# A nanobody against a HicB-like antitoxin

The surface this nanobody covers is a patchwork of strands, loops and helices, mixing hydrophobic side chains with acidic ones. It belongs to a HicB-like antitoxin domain-containing protein from Sulfurimonas. Every structure and binding effect described here is computed, not measured.

Target: MCIMRNKKGNILKYVAFVFQDEDEFTAVVPDISGCIASDDTEEEACEAVLDAVELCLEDEELPRANTLEYFTDEVLNKLGLPLNASKYIVDVEDEGYNSYGAKLLS

Starting nanobody: QVQLVESGGGLVQPGGSLRLSCAASRSAVFLLLMGWYRQAPGKERESVASHALVGDPEYADSVKGRFTISRDNAKNTVYLQMNSLKPEDTAVYYCTTSVSVRRGPSWGQGTQVTVSS

Co-folded model of the target and the binder:
Amino acid sequence: MCIMRNKKGNILKYVAFVFQDEDEFTAVVPDISGCIASDDTEEEACEAVLDAVELCLEDEELPRANTLEYFTDEVLNKLGLPLNASKYIVDVEDEGYNSYGAKLLS
Amino acid sequence: QVQLVESGGGLVQPGGSLRLSCAASRSAVFLLLMGWYRQAPGKERESVASHALVGDPEYADSVKGRFTISRDNAKNTVYLQMNSLKPEDTAVYYCTTSVSVRRGPSWGQGTQVTVSS
Repeated sequence: MCIMRNKKGNILKYVAFVFQDEDEFTAVVPDISGCIASDDTEEEACEAVLDAVELCLEDEELPRANTLEYFTDEVLNKLGLPLNASKYIVDVEDEGYNSYGAKLLS
Repeated sequence: QVQLVESGGGLVQPGGSLRLSCAASRSAVFLLLMGWYRQAPGKERESVASHALVGDPEYADSVKGRFTISRDNAKNTVYLQMNSLKPEDTAVYYCTTSVSVRRGPSWGQGTQVTVSS
């Protein structure tokens, strides 16, 4: 079977949550398995999670991206995420079969 | 400081069951707990089970149908239920956090599982 890849990259928009736990900041992208990073400041945690996105998606199909509206207080409680977490959008470009780029938008 | 405490290992006969626990010291650490790895003597550490915050857990082919990962948010604890154990499952089992570019994954001390007659 020939691979039917026509394409052009699509942009998927993932939600990242950033919160403080004690003296560290943690950033999580719930829709991307294992995509979590911590650092000393919110800005550093944001930067670290972008690197984590690229690592987690290396050689992987892009997982479903839930919208910001999906992450209600009820959903956050079920996931164990703090309700007061800062919310960011991570744009991920599907550049082909095995290449992805990520950019954090506030 | 991230701390993970594994427990529940032991000696068990083939066909038996064990439940491993991994307790995190903080809620943020618990959110980082994404899976279980194991290392048998003389072998490289291998992934056993991973848990996504959204979506289904993933398992190594060698344990599918026998091992189940689950979480208890109230106790900041991740479990690995191991059924139908085989001698090949003998290893030190570690729970781990996700990768951080600056700190790398955190590992617990490990808990020994021995499956032998």

Residues are numbered sequentially along each chain, not by an antibody scheme. Every swap is in the binder, and each mutant is compared with the parent, the best design so far.

## The three binding loops

Introduced into the starting design, R26F, A28N and V101E produce a predicted loss in binding. These swaps remove a positive charge from CDR1 and add a negative one to CDR3. Neither design settles into a reliable pose, so contacts cannot explain the loss.

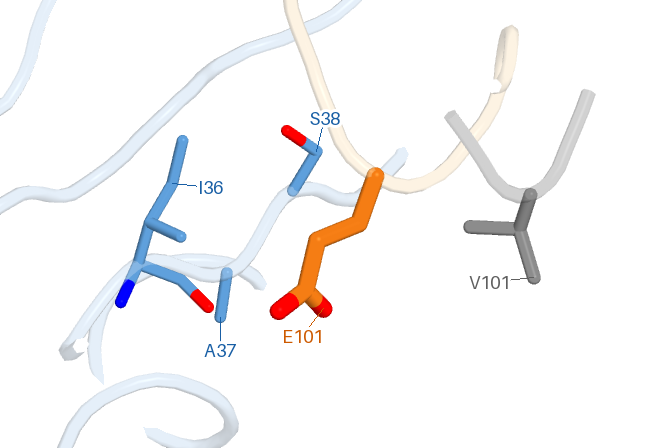
V101E near target Ile36, Ala37 and Ser38, with the old binder laid onto the new pose; the old side chain is gray, the new one orange and target residues blue. These views use one predicted model apiece and draw its polar contacts as dashes; the text goes by what most predictions agree on, which may be fewer bonds.

The A52E, V54L and S98R mutant, set against the parent, is predicted to bind tighter. A defined pose emerges: binder Glu52 hydrogen-bonds to target Ser33, Leu54 rests against target Pro30, Asp31 and Leu79, and Arg98 lies on target Gly34. A polar anchor beside a hydrophobic contact plausibly fixes CDR2, though the credit cannot be divided. This mutant becomes the parent.

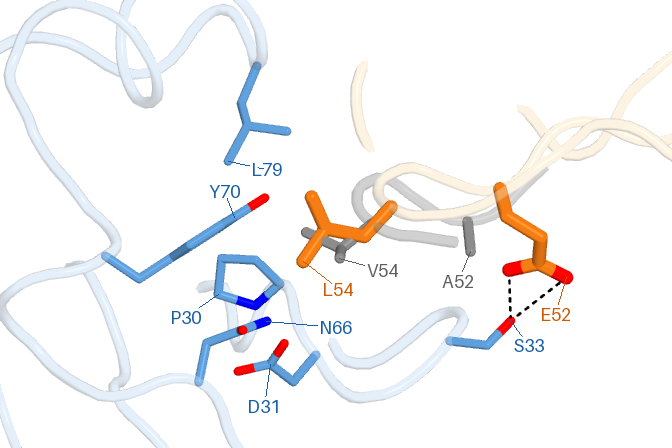
V54L and A52E with target Pro30, Asp31, Ser33 and Leu79.

## CDR1 and the target's strands

For A28G with P105L, the prediction is a large setback. In the parent, binder Ala28 touches target Thr26, while Pro105 in CDR3 has no lasting contact. The mutant has no dependable pose, perhaps because both swaps loosen the backbone in this setting.

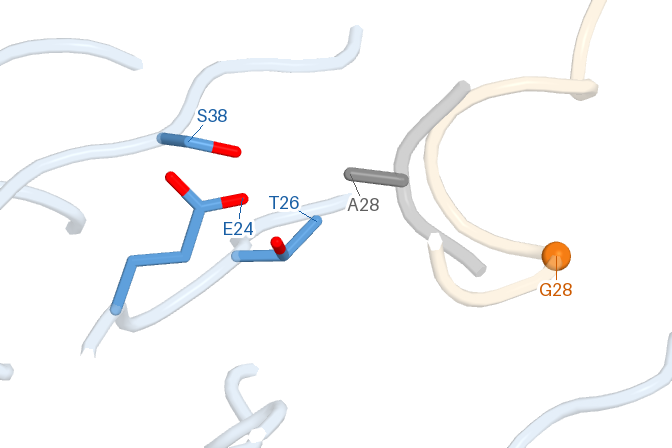
A28G near target Glu24 and Thr26, with the mutant laid onto the parent's pose.

Bearing S27N, A28P and L32W, the binder is expected to bind less strongly. Its residue 27 loses a backbone hydrogen bond to target Asp21, Pro28 only grazes that aspartate, and Trp32 covers target Gly34 as well as Ile36. The pose moves, and binder Arg26 trades its salt bridge from target Asp23 to Asp21. The bulky ring may force a rearrangement that new contacts do not repay.

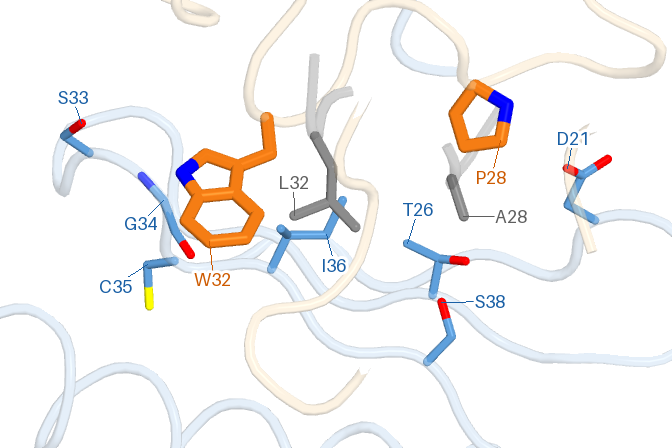
L32W and A28P with target Asp21, Thr26, Gly34 and Ile36.

## CDR2 and the loop around target Pro30

The computed outcome of R26V with L54W is a large loss of binding. Binder Arg26 forms salt bridges with target Asp23 and Glu24, which valine cannot do, and tryptophan may be too large for Leu54's place against target Pro30, Asp31 and Leu79. No reliable pose remains.

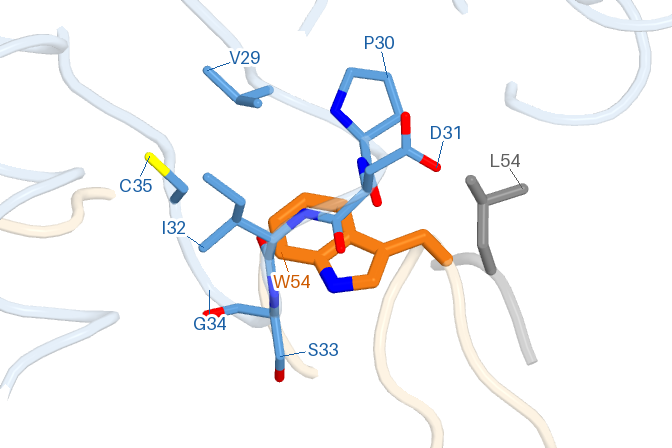
L54W near target Pro30 and Asp31, with the mutant laid onto the parent's pose.

Placed in the parent, L53F and V99I weaken predicted binding. Binder Leu53 sits against target Pro30 and Leu79, whereas Val99 only brushes target Gly34. Both replacements are larger, so crowding is possible, but the mutant's pose is too uncertain to tell.

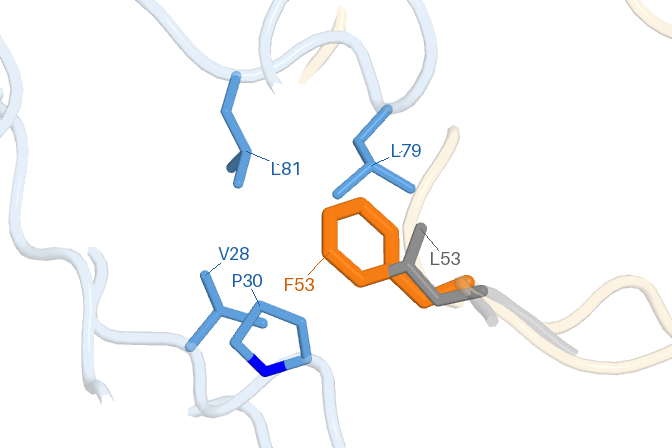
L53F with target Val28, Pro30, Leu79 and Leu81.

Against the parent, the G55R and P105L mutant is predicted to bind far tighter. Where glycine made no stable contact, binder Arg55 hydrogen-bonds to the backbone of target Pro30 and lies along Ser33. Arginine's length and hydrogen-bond donors suit an exposed loop backbone. Leu105 stays off the target, which points to Arg55 without isolating it. As the pose shifts, binder Val29 gains target Phe19 and Asp21 and Leu32 gains Leu81, while Arg26's salt bridge to target Asp23 disappears. Both swaps carry forward.

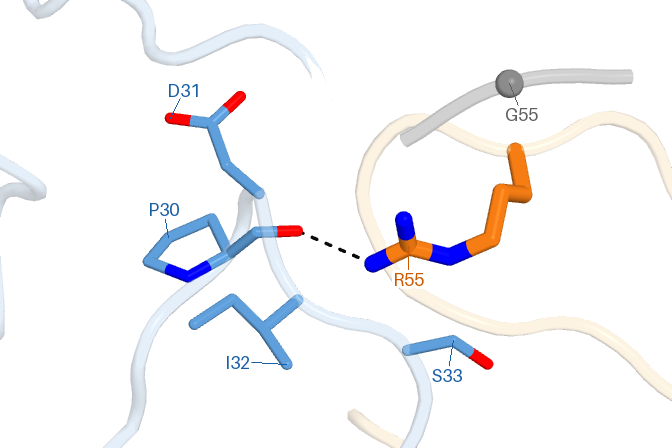
G55R with target Pro30, Asp31, Ile32 and Ser33.

## CDR3 and the segment around target Ile36

For L33V, L54Y and S100I, the modelled result is a major setback. The shorter binder Val33 hardly reaches target Gly34 and Ile36. Tyr54 keeps only a faint touch on target Leu79, where leucine also met Pro30, Asp31, Tyr70 and Phe71. Binder Ile100 gains backbone hydrogen bonds to target Ile36 and Ser38 in the shifted pose, apparently too little compensation.

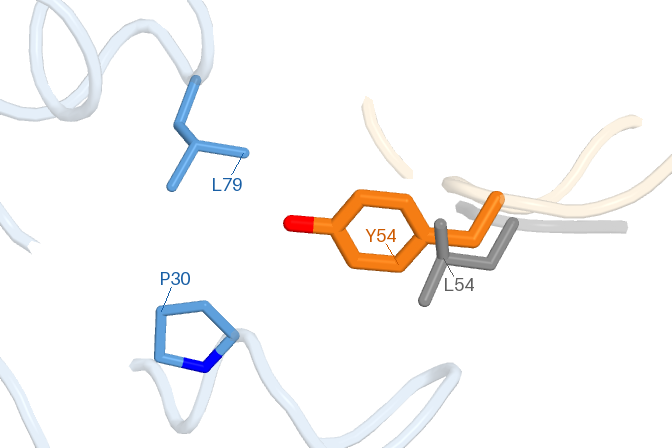
L54Y with target Pro30 and Leu79, with the old binder laid onto the new pose.

Carrying A28G and V101P, the binder is predicted to bind much less strongly. Its residue 28 skims target Asp21 before and after. Binder Pro101 extends valine's contact with target Ala52 to Ile36, Leu55 and Cys56 but, lacking an amide hydrogen, gives up the backbone bond to Ile36. The pose changes, bringing binder Phe30 onto target Phe19 and Val28 while Leu32 and Leu33 lose contacts.

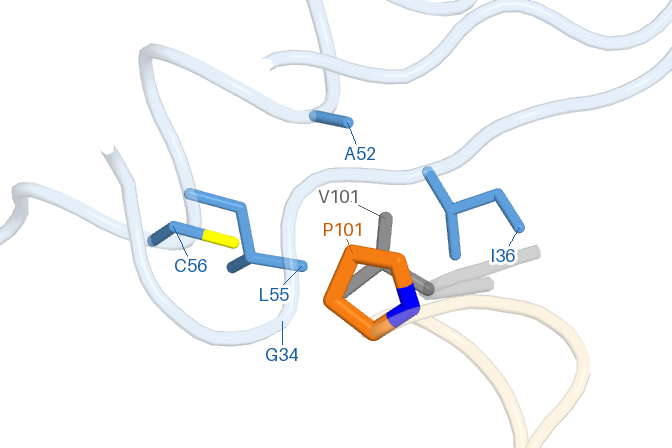
V101P with target Ile36, Ala52, Leu55 and Cys56.

The expected outcome of L33P with S100D is a loss of binding. Binder Pro33 keeps target Ile36 but loses Gly34. Asp100 stays on target Ala37 and adds a hydrogen bond to the Ser38 backbone. Elsewhere, binder Leu32 leaves target Leu81 and Leu53 leaves Pro30, suggesting that lost packing outweighs the new bond.

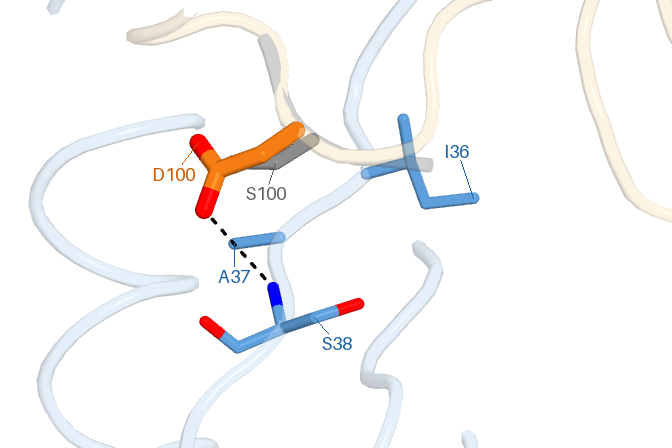
S100D with target Ile36, Ala37 and Ser38.

Added to the parent, L32V, R55P and V101I produce a steep predicted loss. Binder Val32 only grazes target Ile36 and Leu81, where leucine packed against both and Phe19. Pro55 cannot donate arginine's hydrogen bond to target Pro30. Ile101 keeps its backbone bond and adds target Leu55, so the other two swaps are likelier causes.

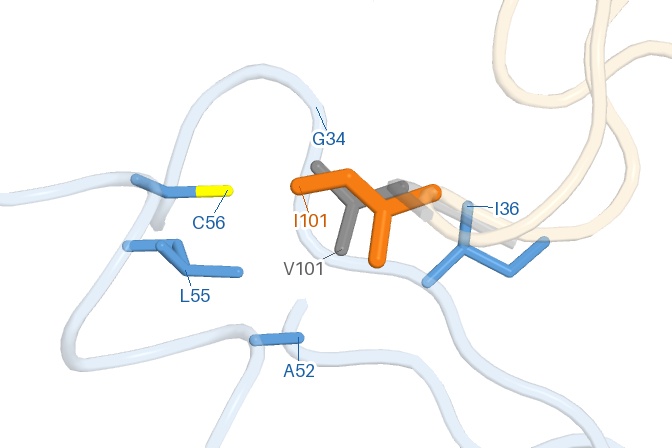
V101I with target Ile36, Ala52 and Leu55.

## The contacts with target Leu79, Ser33 and Asp51

Compared with the parent, the L53V, L54F and R102Q mutant is predicted to bind far more weakly. It reshapes both binder leucines that meet target Pro30 and Leu79, and neutral glutamine cannot replace Arg102's salt bridge to target Asp51. With no trustworthy pose, these effects cannot be separated.

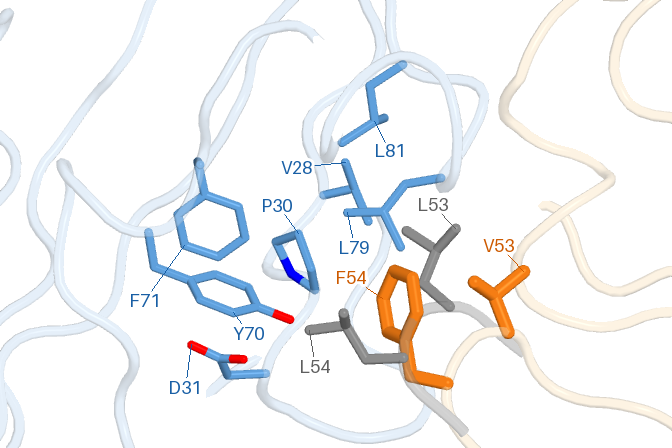
L54F and L53V with target Pro30, Tyr70, Phe71 and Leu79.

For E52L with L54V, the prediction is a severe setback. Leucine cannot make binder Glu52's hydrogen bonds to target Ser33 and the Gly34 backbone, and valine has less reach than Leu54. The pose becomes uncertain, consistent with CDR2 losing its hold.

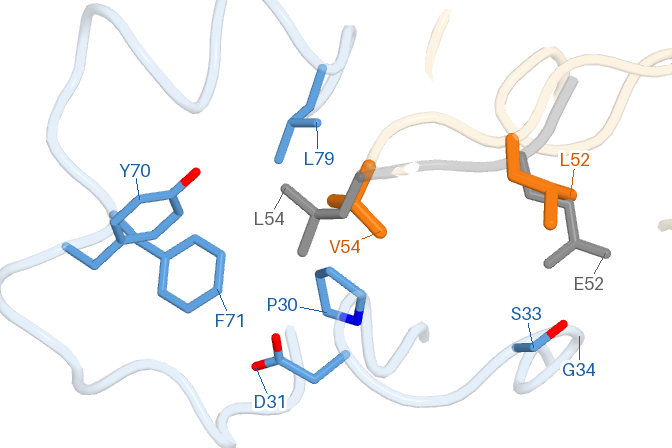
L54V and E52L near target Pro30, Ser33, Gly34 and Leu79, with the mutant laid onto the parent's pose.

With L33P, R55L and R102E, the binder is modelled to bind much less strongly. Proline replaces a leucine lying on target Gly34 and Ile36, and binder Leu55 lacks a side-chain donor for target Pro30. Binder Glu102 may repel target Asp51, the former salt-bridge partner. No clear pose survives.

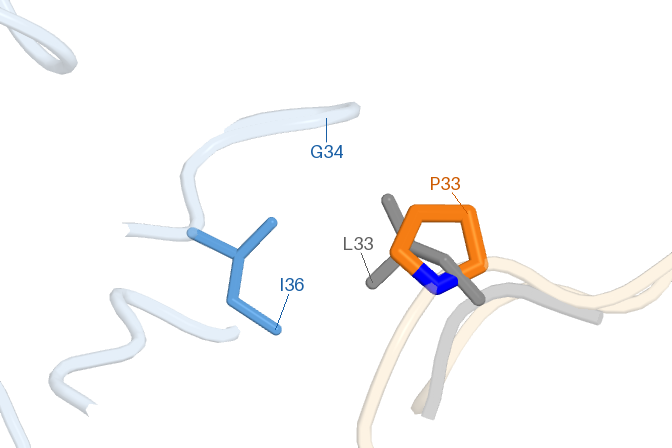
L33P near target Gly34 and Ile36, with the mutant laid onto the parent's pose.

## Target Gly34, Ile36 and the neighbouring helix

The predicted outcome of A28G, R98L and V101P is a gain in binding. Binder Leu98 lies against target Gly34 and Ile36, where arginine only brushed Ile36. Pro101 meets target Ala52, Leu55 and Cys56, and Gly28 still just skims Asp21. In the shifted pose, binder Phe30 covers target Phe19, Val28 and Ile36 as Val29 withdraws.

A28G and V101P alone fared far worse in this same parent, so R98L makes the difference in their company. Its hydrophobic packing may offset the backbone bond that proline forfeits. This mutant becomes the parent.

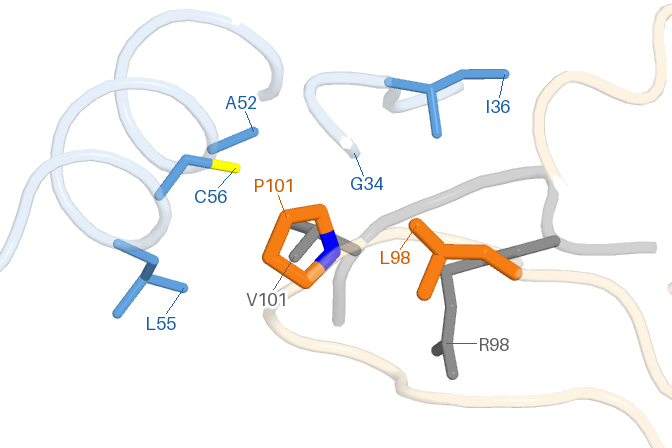
V101P and R98L with target Gly34, Ile36, Ala52, Leu55 and Cys56.

Introduced together, E52L, R55G and L98F produce a large predicted loss. Binder Phe98 retains target Gly34 and Ile36, but residues 52 and 55 disengage, abandoning their hydrogen bonds to the target's Pro30–Gly34 loop. The pose moves and binder Phe30 leaves target Phe19 and Val28. The missing polar anchors seem the likeliest cause.

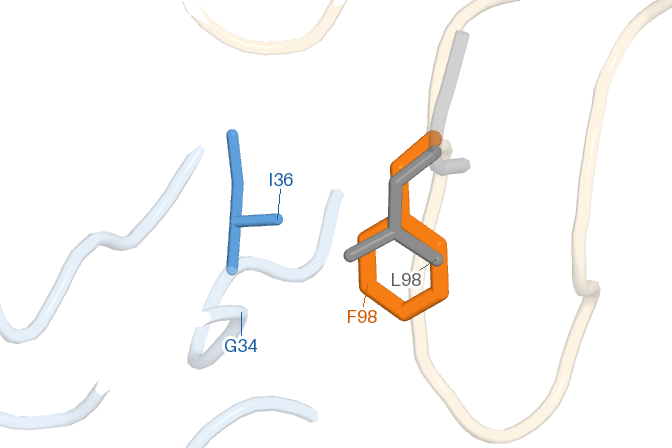
L98F with target Gly34 and Ile36.

Beside the parent, the S27G, L53F and P101S mutant is expected to bind far more weakly. Binder residue 27 has no stable contact either way, and Phe53 adds target Lys78 to Leu79. Ser101 hydrogen-bonds to the backbone of target Gly34 and Ile36 but loses Leu55 and Cys56, while binder Phe30 leaves target Phe19, Val28 and Ile36. New hydrogen bonds again appear not to repay lost packing.

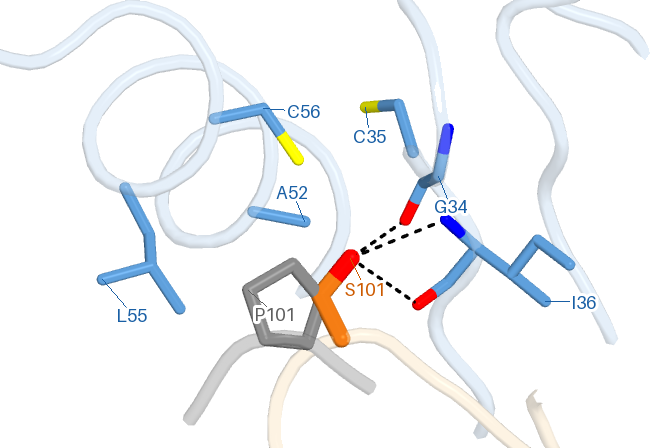
P101S with target Gly34, Ile36, Ala52, Leu55 and Cys56.

## The whole interface

The best design carries A28G, A52E, V54L, G55R, S98L, V101P and P105L. It has a confidently modelled interface and is predicted to bind far better than the start.

Final nanobody: QVQLVESGGGLVQPGGSLRLSCAASRSGVFLLLMGWYRQAPGKERESVASHELLRDPEYADSVKGRFTISRDNAKNTVYLQMNSLKPEDTAVYYCTTLVSPRRGLSWGQGTQVTVSS

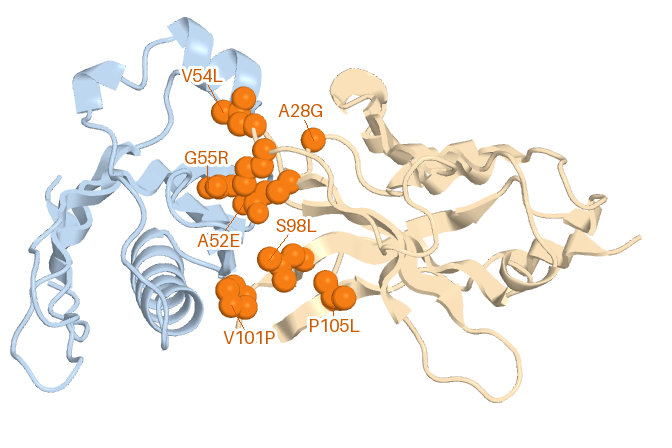
The final complex, with the target pale blue, the binder pale orange and side chains that differ from the start as orange spheres.

The predictions favor hydrophobic coverage held by a few polar anchors. In CDR1, binder Phe30 spans target Phe19, Val28, Ile36, Gly80 and Leu81, with Leu32 alongside on Val28, Gly34 and Ile36. In CDR2, leucines at binder positions 53 and 54 meet target Leu79, flanked by an acceptor, Glu52, and a long donor, Arg55, that grip the target's Pro30–Gly34 loop. In CDR3, binder Leu98 covers target Gly34 and Ile36, Ser100 rests on Ala37, a compact Pro101 fits the helix at Ala52, Leu55 and Cys56, and a positive Arg102 pairs with Asp51.

They disfavor aromatic rings at binder positions 53 and 54, shortening Leu32 or Leu33, removing the polar groups at 52, 55 or 102, and pairing Gly28 and Pro101 with Arg98. These cautions come from combined swaps, so each applies most safely in the setting where it appears.